Client: The target is a phage-associated protein of the BcepMu gp16 family, from Pseudomonadota: MKTEKLRTREQVLSDFKRKGISLASWSKKNGFSPVTVFQVLNGTNSCSRGVGHKIAVTLRIKEGEIVE

The starting antibody Fv, numbered sequentially along each chain, is: VH: QVQLQESGPGLVKPSETLSLTCTVSGGSISTNLTEWGWIRQPPGKGLEWIGSIFSSGLTYYNPSLKSRVTISVDTSKNQFSLKMNSMTAADTAVYYCARLRWVFDFSIGDFLGPSIDYWGQGTLVTVSS VL: QSALTQPPSVSGAPGQRVAISCTGSSANIGAGNYVHWYQQLPRTAPKLLIYGNSNRPSGVPDRFSGSQSGTSASLVITGLQPEDEADYFCQSDDTSTGATVFGTGTKVTVL

This is the structural model for those sequences.
């Protein structure tokens, strides 16, 4: 059962900086478009369905299941 | 156009606490992809990042200063602040407040890391008995 | 290391080319972290000159250019002008400390 605390978009940004993670590299590894990941982090993607939802769950910004 | 203005005392006694406030005008402190920072520069010397804060209150500090620094934000006043305890002569510097922006580059598909696109004018703080 | 190393000074005659190095480590520039450059005219606050290794903000002349390779970055000024006489600082992020780090600074003198 997952018990991890959710992160804010600001915490995700700071974690990328402090862990030396490029958004481009992270996106490629997870099979996402970097532009769509940017839109999730910028707040212009609603994250309610589809790829935006998958990205938000993978980033731990949102609770949910990834259904293929 | 965003403007940043430092305010606070220019003279601090050794062992006392420095308290500075930065007022943000021409824009909201609650802007996405933005950190608000403090940087200092001893006279004739280089720049040192002190720390930064998101409008949510999430803060990050220079590890060498972390034990005596507190940065806070007041979104209702569009301001953020610096407190630095236990001041010594080595802390004499010009103190700048700054806006750090996370810029996304569409051609490479990456954040370029935060750069400082706006600086305050700076305020000289002298630590002297 | 908490600072990026720059030469203390460089000089050139008007119209010449000068280059300023910014040497980091595997924990900052060598980790793939981007480099930004600031120009500081005498008795003024720094101003953003280059961001993301090579991008110029609006209003910065194209005689300023930046690049990055390995653990180092470079700022090049071509067609050197008298108004380019200033201090120049590089800046990046350090993954080992989690800090924002600045270069040691370079004074550019126009002869």
């Amino acid at each position: 059962m997952k018990t991890e605390k959710l992160r804010t978009r600001e915490q995700v940004l700071s974690d990328f900086k402090r862990k030396g993670i490029s958004l481009a590299s992270w996106s490629k590894k997870n099979g996402f478009s970097p532009v769509t990941v940017f839109q999730v982090l910028n707040g212009t993607n609603s994250c309610s369905r589809g790829v935006g939802h998958k990205i938000a769950v993978t980033l731990r910004i949102k609770e949910g299941e990834i259904v293929e | 156009q965003v403007q940043l203005q430092e305010s606070g005392p220019g003279l601090v006694k050794p062992s006392e606490t420095l308290s500075l406030t930065c007022t943000v005008s021409g824009g909201s402190i609650s802007t996405n992809l933005t950190e608000w920072g403090w940087i200092r520069q001893p006279p004739g010397k280089g720049l040192e990042w002190i720390g930064s804060i998101f409008s949510s209150g999430l803060t990050y500090y220079n590890p060498s200063l972390k034990s005596r620094v507190t940065i806070s934000v007041d979104t209702s006043k569009n301001q953020f602040s610096l407190k630095m305890n236990s001041m010594t002569a080595a802390d004499t510097a010009v103190y700048y407040c700054a806006r750090l922006r996370w810029v996304f580059d569409f051609s490479i598909g990456d954040f370029l890391g935060p750069s400082i696109d706006y600086w305050g004018q700076g305020t000289l703080v002298t630590v002297s008995s | 290391q908490s600072a990026l190393t720059q030469p203390p000074s460089v000089s050139g005659a008007p119209g010449q080319r000068v280059a300023i190095s910014c040497t980091g480590s595997s924990a900052n520039i060598g980790a793939g972290n981007y480099v930004h450059w600031y120009q500081q005219l005498p008795r003024t606050a720094p101003k953003l000159l280059i961001y993301g290794n090579s991008n110029r903000p609006s209003g910065v002349p194209d005689r300023f250019s930046g690049s990055q390779s390995g653990t180092s970055a470079s700022l090049v000024i071509t067609g050197l002008q008298p108004e380019d006489e200033a201090d120049y600082f590089c800046q990046s992020d350090d993954t080992s400390t989690g800090a924002t780090v600045f270069g040691t600074g370079t004074k550019v003198t126009v002869l």

Consultant: All structures here are modelled, and every effect on binding comes from calculation rather than experiment.

Client: Using HC and LC for antibody residues and no prefix for the target's, what about tryptophan in place of HC Phe54, which contacts Glu10, and glutamine in place of HC Phe106, which contacts Val35 and Phe38?

Consultant: Computed binding goes up, making this the parent. The tryptophan keeps Glu10, reaches Leu13 and hydrogen-bonds to Ser14, which may outweigh the glutamine's lack of steady contact.

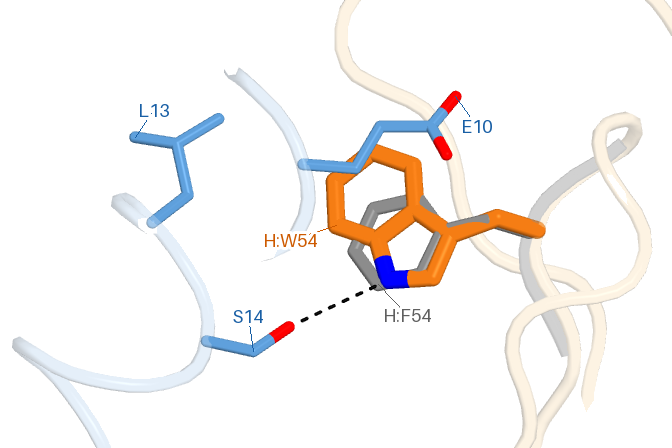
Tryptophan in place of HC Phe54 near Glu10, Leu13 and Ser14, with the old side chain gray, the new orange and the target blue. Throughout, dashed lines are the polar contacts of just the one model drawn; some don't hold up in repeat predictions, and the text doesn't count them.

Client: Phenylalanine in place of both HC Leu33, which touches Asn42, and that HC Trp54?

Consultant: Predicted affinity is lower. HC Phe33 adds Leu13, Phe38 and Leu41, while HC Phe54 keeps only Glu10. Extra hydrophobic contact apparently does not guarantee a gain.

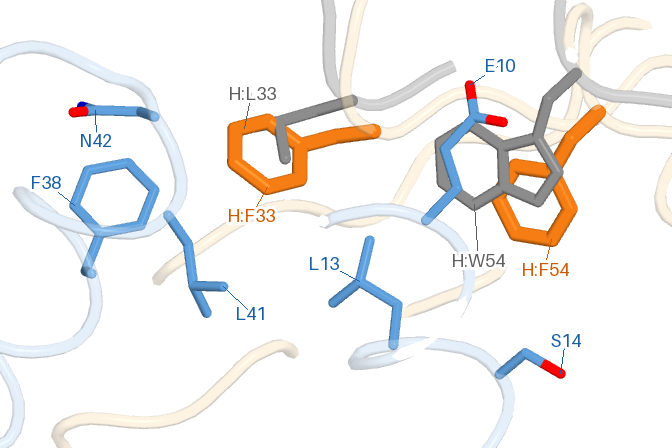
Phenylalanine in place of HC Leu33 and HC Trp54, near Glu10, Leu13 and Phe38.

Client: Tyrosine in place of HC Phe111, which sits against Leu13, Leu23 and Phe38, and threonine in place of LC Asp93, beside Lys17?

Consultant: This is expected to be a weaker binder. The tyrosine adds Leu41 and a hydrogen bond to Phe38's backbone, but the threonine only grazes Lys17. Burying a hydroxyl or removing a negative charge could be responsible.

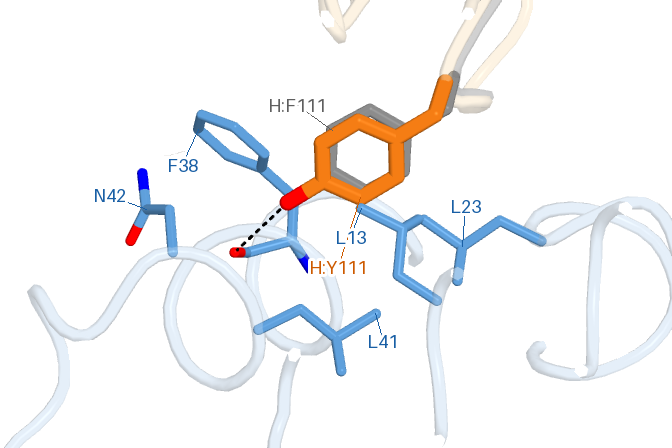
Tyrosine in place of HC Phe111, near Leu13, Leu23, Phe38 and Leu41.

Client: Serine in place of HC Trp54, which spans Glu10, Leu13 and Ser14, and glutamate in place of HC Ser56, which hydrogen-bonds to Glu10?

Consultant: Computed binding goes down sharply, and the complex cannot be modelled reliably. Lost aromatic packing and repulsion from Glu10 are plausible causes.

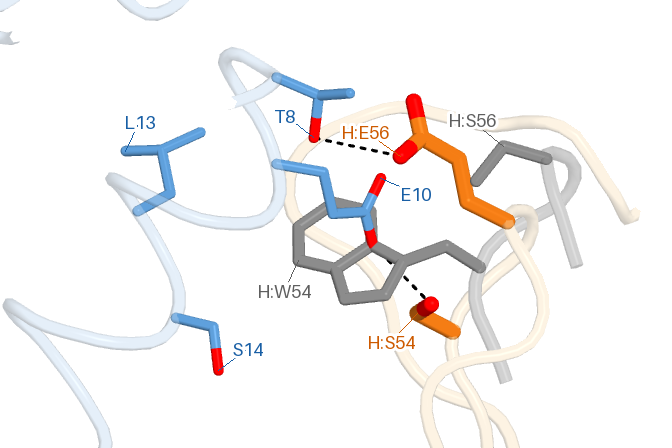
Serine in place of HC Trp54 and glutamate in place of HC Ser56, near Glu10, Leu13 and Ser14.

Client: Glycine in place of that HC Ser56, and aspartate in place of HC Tyr60, which lies against Ser14 and Arg18?

Consultant: The pair is predicted to be beneficial and joins the parent. The glycine's backbone bonds to Glu10. The aspartate hydrogen-bonds to Ser14 and forms salt bridges with Lys17 and Arg18, while HC Glu35 also pairs with Lys17. Acids seem to suit this basic stretch of helix.

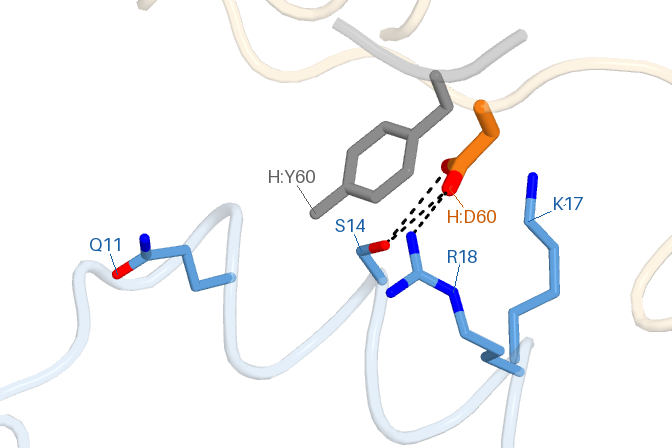
Aspartate in place of HC Tyr60, near Ser14, Lys17 and Arg18.

Client: Tyrosine in place of HC Phe111 again, at Leu13, Leu23 and Phe38, now with glycine in place of LC Asp93, by Lys17?

Consultant: Predicted affinity is much lower. The tyrosine reaches Leu41 without hydrogen-bonding to the target, and the glycine loses Lys17. An unsatisfied hydroxyl may hurt, but both tyrosine variants also remove the aspartate.

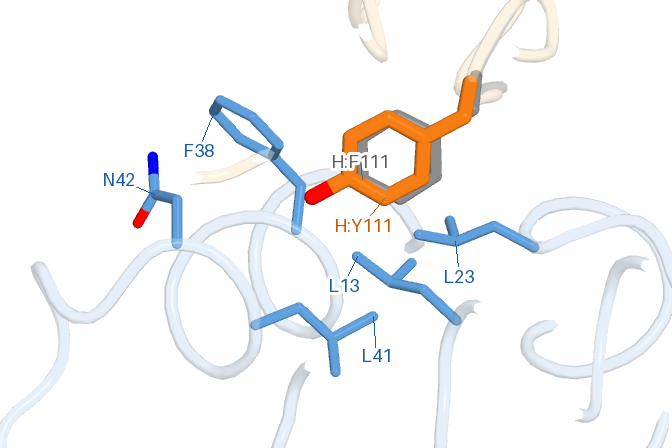
Tyrosine in place of HC Phe111, among Leu13, Leu23, Phe38 and Leu41.

Client: Take phenylalanine in place of HC Trp54, on Glu10 and Leu13, and alanine in place of HC Ser55, bonded to Glu10. Add leucine in place of HC Pro114, which grazes Lys17, and valine in place of LC Gly98, which grazes Lys17 and Arg18.

Consultant: These are expected to enhance affinity, and all are carried forward. The phenylalanine keeps the tryptophan's partners, while the alanine and leucine make little contact. The valine rests against Lys17 and Arg18, and HC Leu33 gains Leu13 and Phe38. Closer packing may explain the gain, though no single mutation can be credited.

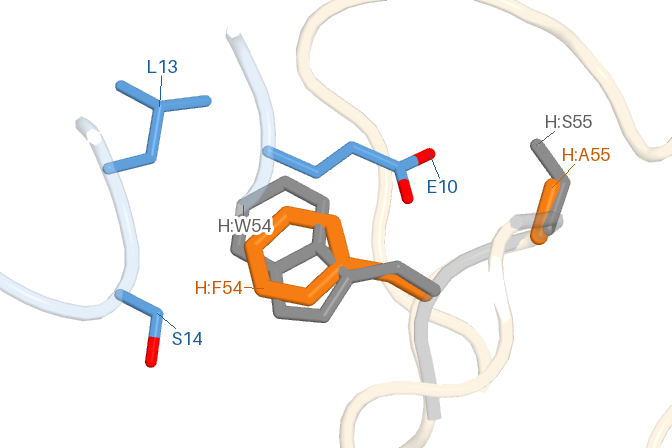
Phenylalanine in place of HC Trp54 and alanine in place of HC Ser55, near Glu10 and Leu13.

Client: Glutamine in place of HC Phe104, which covers Leu23, Val35 and Phe38, and tryptophan in place of HC Asp110, which bonds to the backbone of Leu23 and Ala24?

Consultant: This variant is predicted to be strongly deleterious. The glutamine retains only Phe38, and the tryptophan lies against Leu23, Ala24 and Pro34 without those bonds. Both hydrophobic cover and polar anchoring probably suffer.

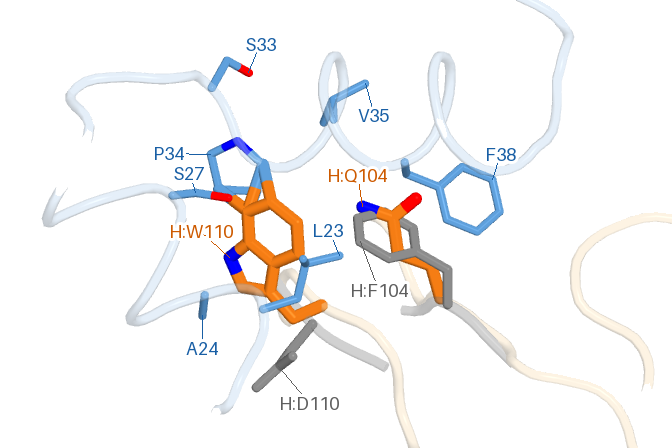
Tryptophan in place of HC Asp110 and glutamine in place of HC Phe104, near Leu23, Ala24 and Phe38.

Client: Consider serine in place of HC Ala55, which skims Glu10, and tyrosine in place of HC Gly109, which skims Leu23, Ala24 and Pro34. Add arginine in place of LC Val98, on Lys17 and Arg18, and serine in place of LC Ala99, which has no steady partner.

Consultant: Computed binding goes down. The serines change little, and the tyrosine meets Pro34 and Val35. The arginine puts positive charge beside Arg18, so repulsion is a likely contributor.

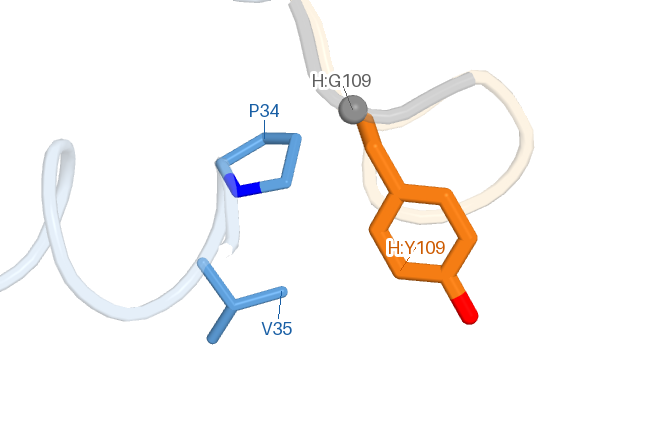
Tyrosine in place of HC Gly109, near Pro34 and Val35.

Client: Tyrosine in place of HC Asp60, which pairs with Lys17 and Arg18, and proline in place of HC Leu114, which brushes Lys17?

Consultant: These reversions are expected to reduce affinity. The proline loses contact, and the tyrosine touches both basic residues and hydrogen-bonds to Ser14. That seems a poor substitute for salt bridges.

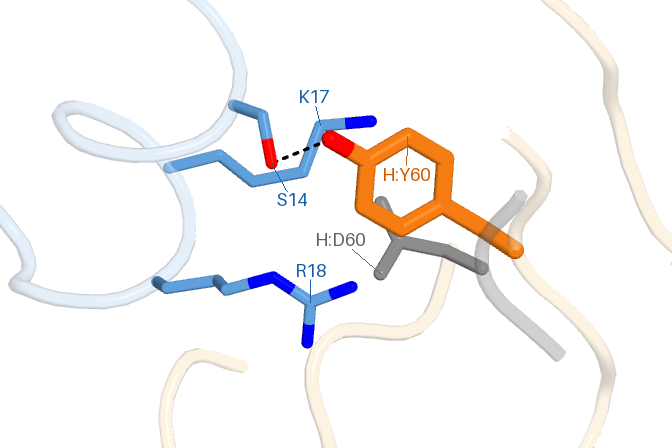
Tyrosine in place of HC Asp60, near Ser14, Lys17 and Arg18.

Client: Histidine in place of HC Leu33, which meets Leu13, Phe38 and Asn42, and isoleucine in place of HC Glu35, which pairs with Lys17?

Consultant: Predicted affinity is far lower. The histidine trades Leu13 for Leu41, and the isoleucine cannot make the salt bridge, again suggesting that Lys17 needs acidic partners.

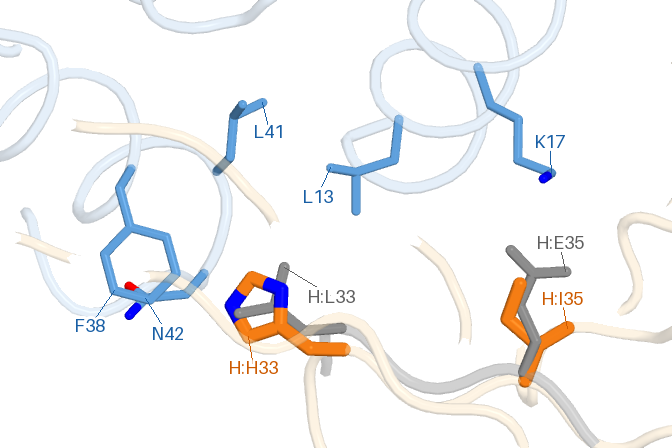
Histidine in place of HC Leu33 and isoleucine in place of HC Glu35, near Leu13, Lys17 and Phe38.

Client: Take glycine in place of HC Ser52, just touching Lys17, and leucine in place of HC Phe54, on Glu10 and Leu13. Add asparagine in place of HC Phe104, on Leu23, Val35 and Phe38, and isoleucine in place of HC Phe111, on Leu13, Leu23, Phe38 and Leu41.

Consultant: This is expected to be a much weaker binder. The glycine loses Lys17, the leucine loses Leu13, and the asparagine keeps only Phe38. The isoleucine gives up Leu13 and Leu41 for Pro34. Smaller side chains probably underfill the hydrophobic surface.

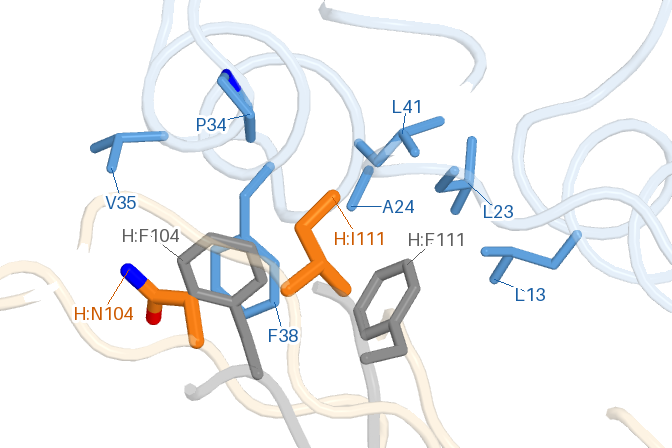
Isoleucine in place of HC Phe111 and asparagine in place of HC Phe104, near Leu13, Leu23 and Phe38.

Client: Glutamine in place of HC Leu33, at Leu13, Phe38 and Asn42, and histidine in place of HC Trp102, at Leu13 and Lys17?

Consultant: Computed binding goes down. The glutamine holds only Phe38, while the smaller histidine ring keeps both partners. More polar side chains may suit the area around Leu13 less well.

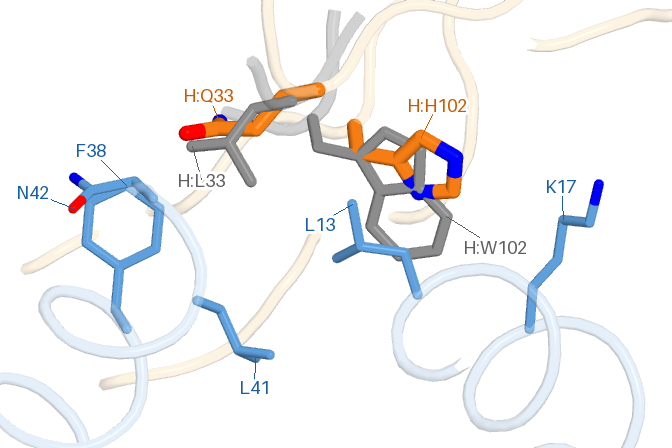
Glutamine in place of HC Leu33 and histidine in place of HC Trp102, near Leu13, Lys17 and Phe38.

Client: Consider serine in place of both HC Asn32 and HC Gly56, bonded to Asn42's backbone and Glu10 respectively. Add tyrosine in place of HC Asp60, partner of Lys17 and Arg18, and glutamate in place of HC Ser107, which lacks steady contact.

Consultant: They are expected to reduce affinity greatly. HC Ser32 keeps its bond, HC Ser56 loses its own, and the glutamate finds no partner. The tyrosine contacts Ser14 and Lys17, but the salt bridges vanish, as does HC Thr59's bond to Arg18. Those polar losses probably add up.

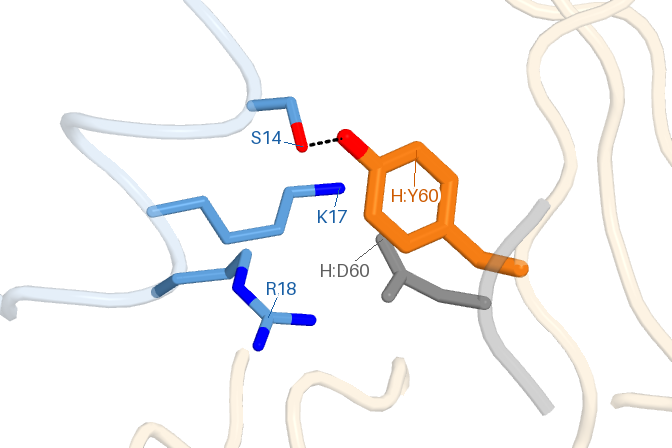
Tyrosine in place of HC Asp60, beside Ser14, Lys17 and Arg18.

Client: Glutamine in place of HC Thr59, whose backbone bonds to Arg18, and leucine in place of HC Trp102, against Leu13 and Lys17?

Consultant: The pair is predicted to be deleterious. The glutamine loses Arg18 and the leucine keeps only Leu13. Tryptophan's broad ring may support the lysine's hydrocarbon stem better.

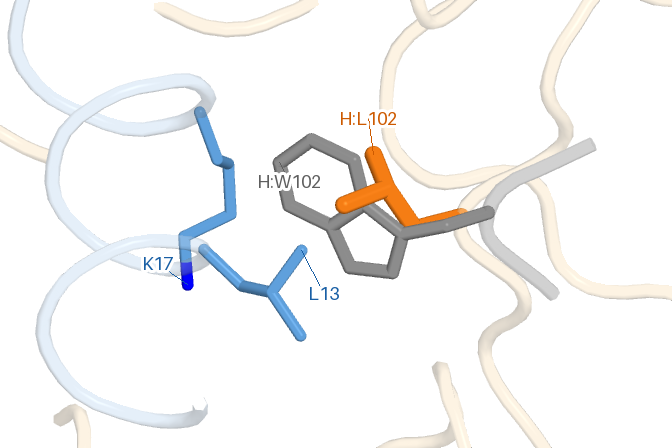
Leucine in place of HC Trp102, near Leu13 and Lys17.

Client: Valine in place of HC Thr34, which has no steady partner, and proline in place of HC Gln106, now touching Val35?

Consultant: This is predicted to be neutral, so the parent stays. The valine makes no steady contact and the proline only skims Val35, suggesting that both positions are peripheral.

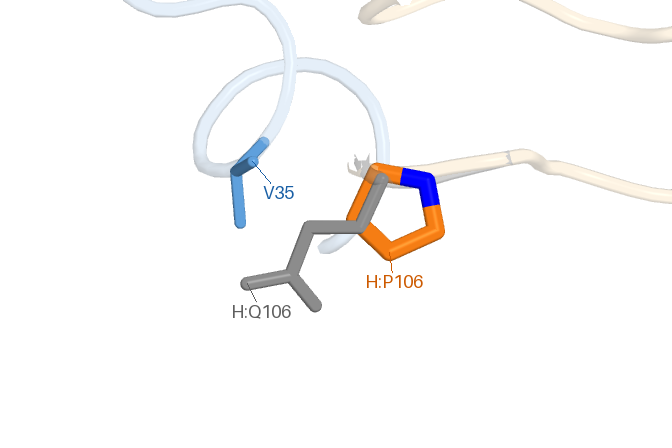
Proline in place of HC Gln106, near Val35.

Client: Take threonine in place of HC Asn32, bonded to Asn42's backbone, and glutamine in place of HC Glu35, paired with Lys17. Add arginine in place of HC Gly56, bonded to Glu10, and isoleucine in place of HC Phe104, on Leu23, Val35 and Phe38.

Consultant: Computed binding goes down steeply. The threonine and arginine touch their partners without hydrogen-bonding, and the isoleucine loses Val35. Lys17 loses its salt bridges to both HC Glu35 and HC Asp60, probably a substantial part of the cost.

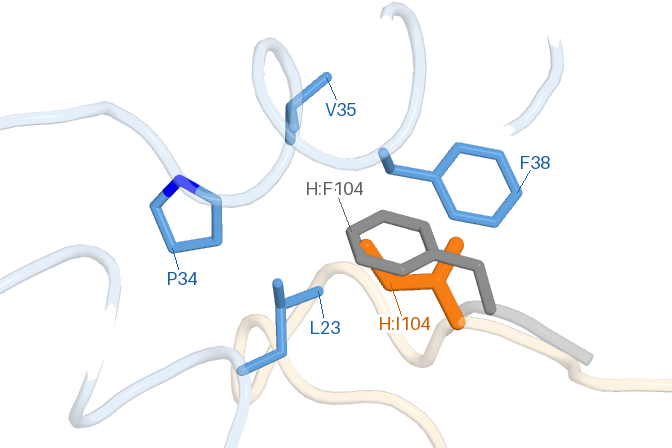
Isoleucine in place of HC Phe104, near Leu23, Val35 and Phe38.

Client: Which design is best overall?

Consultant: The seventh variant, with a confidently modelled interface and much higher predicted affinity than the start: VH: QVQLQESGPGLVKPSETLSLTCTVSGGSISTNLTEWGWIRQPPGKGLEWIGSIFAGGLTDYNPSLKSRVTISVDTSKNQFSLKMNSMTAADTAVYYCARLRWVFDQSIGDFLGLSIDYWGQGTLVTVSS VL: QSALTQPPSVSGAPGQRVAISCTGSSANIGAGNYVHWYQQLPRTAPKLLIYGNSNRPSGVPDRFSGSQSGTSASLVITGLQPEDEADYFCQSDDTSTVATVFGTGTKVTVL

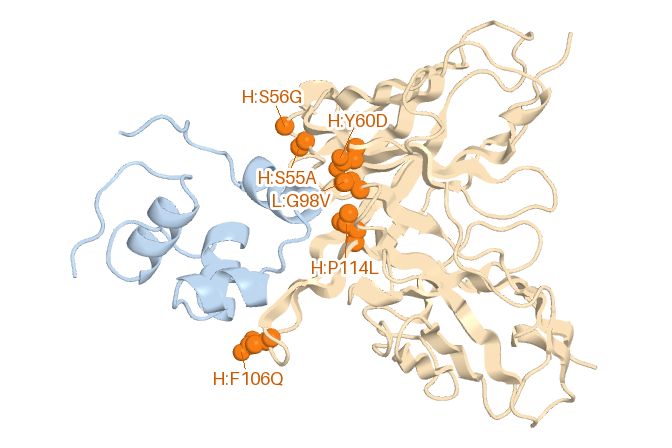
The final complex, target pale blue and binder pale orange, with side chains that differ from the start as orange spheres.

Client: What does this target want from a binder?

Consultant: The predictions favor hydrophobic cover over Leu13, Leu23, Val35, Phe38 and Leu41, supplied by HC Leu33, HC Trp102, HC Phe104 and HC Phe111, plus an aromatic at HC 54. Around Lys17 and Arg18 they favor acids at HC 35 and HC 60, with LC Val98 packed alongside. Hydrogen bonds complete the interface: HC Asn32 to Asn42, HC Gly56 to Glu10, HC Thr59 to Arg18, and HC Asp110 to Leu23 and Ala24.

Since mutations came in groups, individual preferences remain inferences. The predictions argue against shrinking the central aromatics, putting polar groups on the hydrophobic patch, removing acids near Lys17, or placing like charges beside Glu10 or Arg18.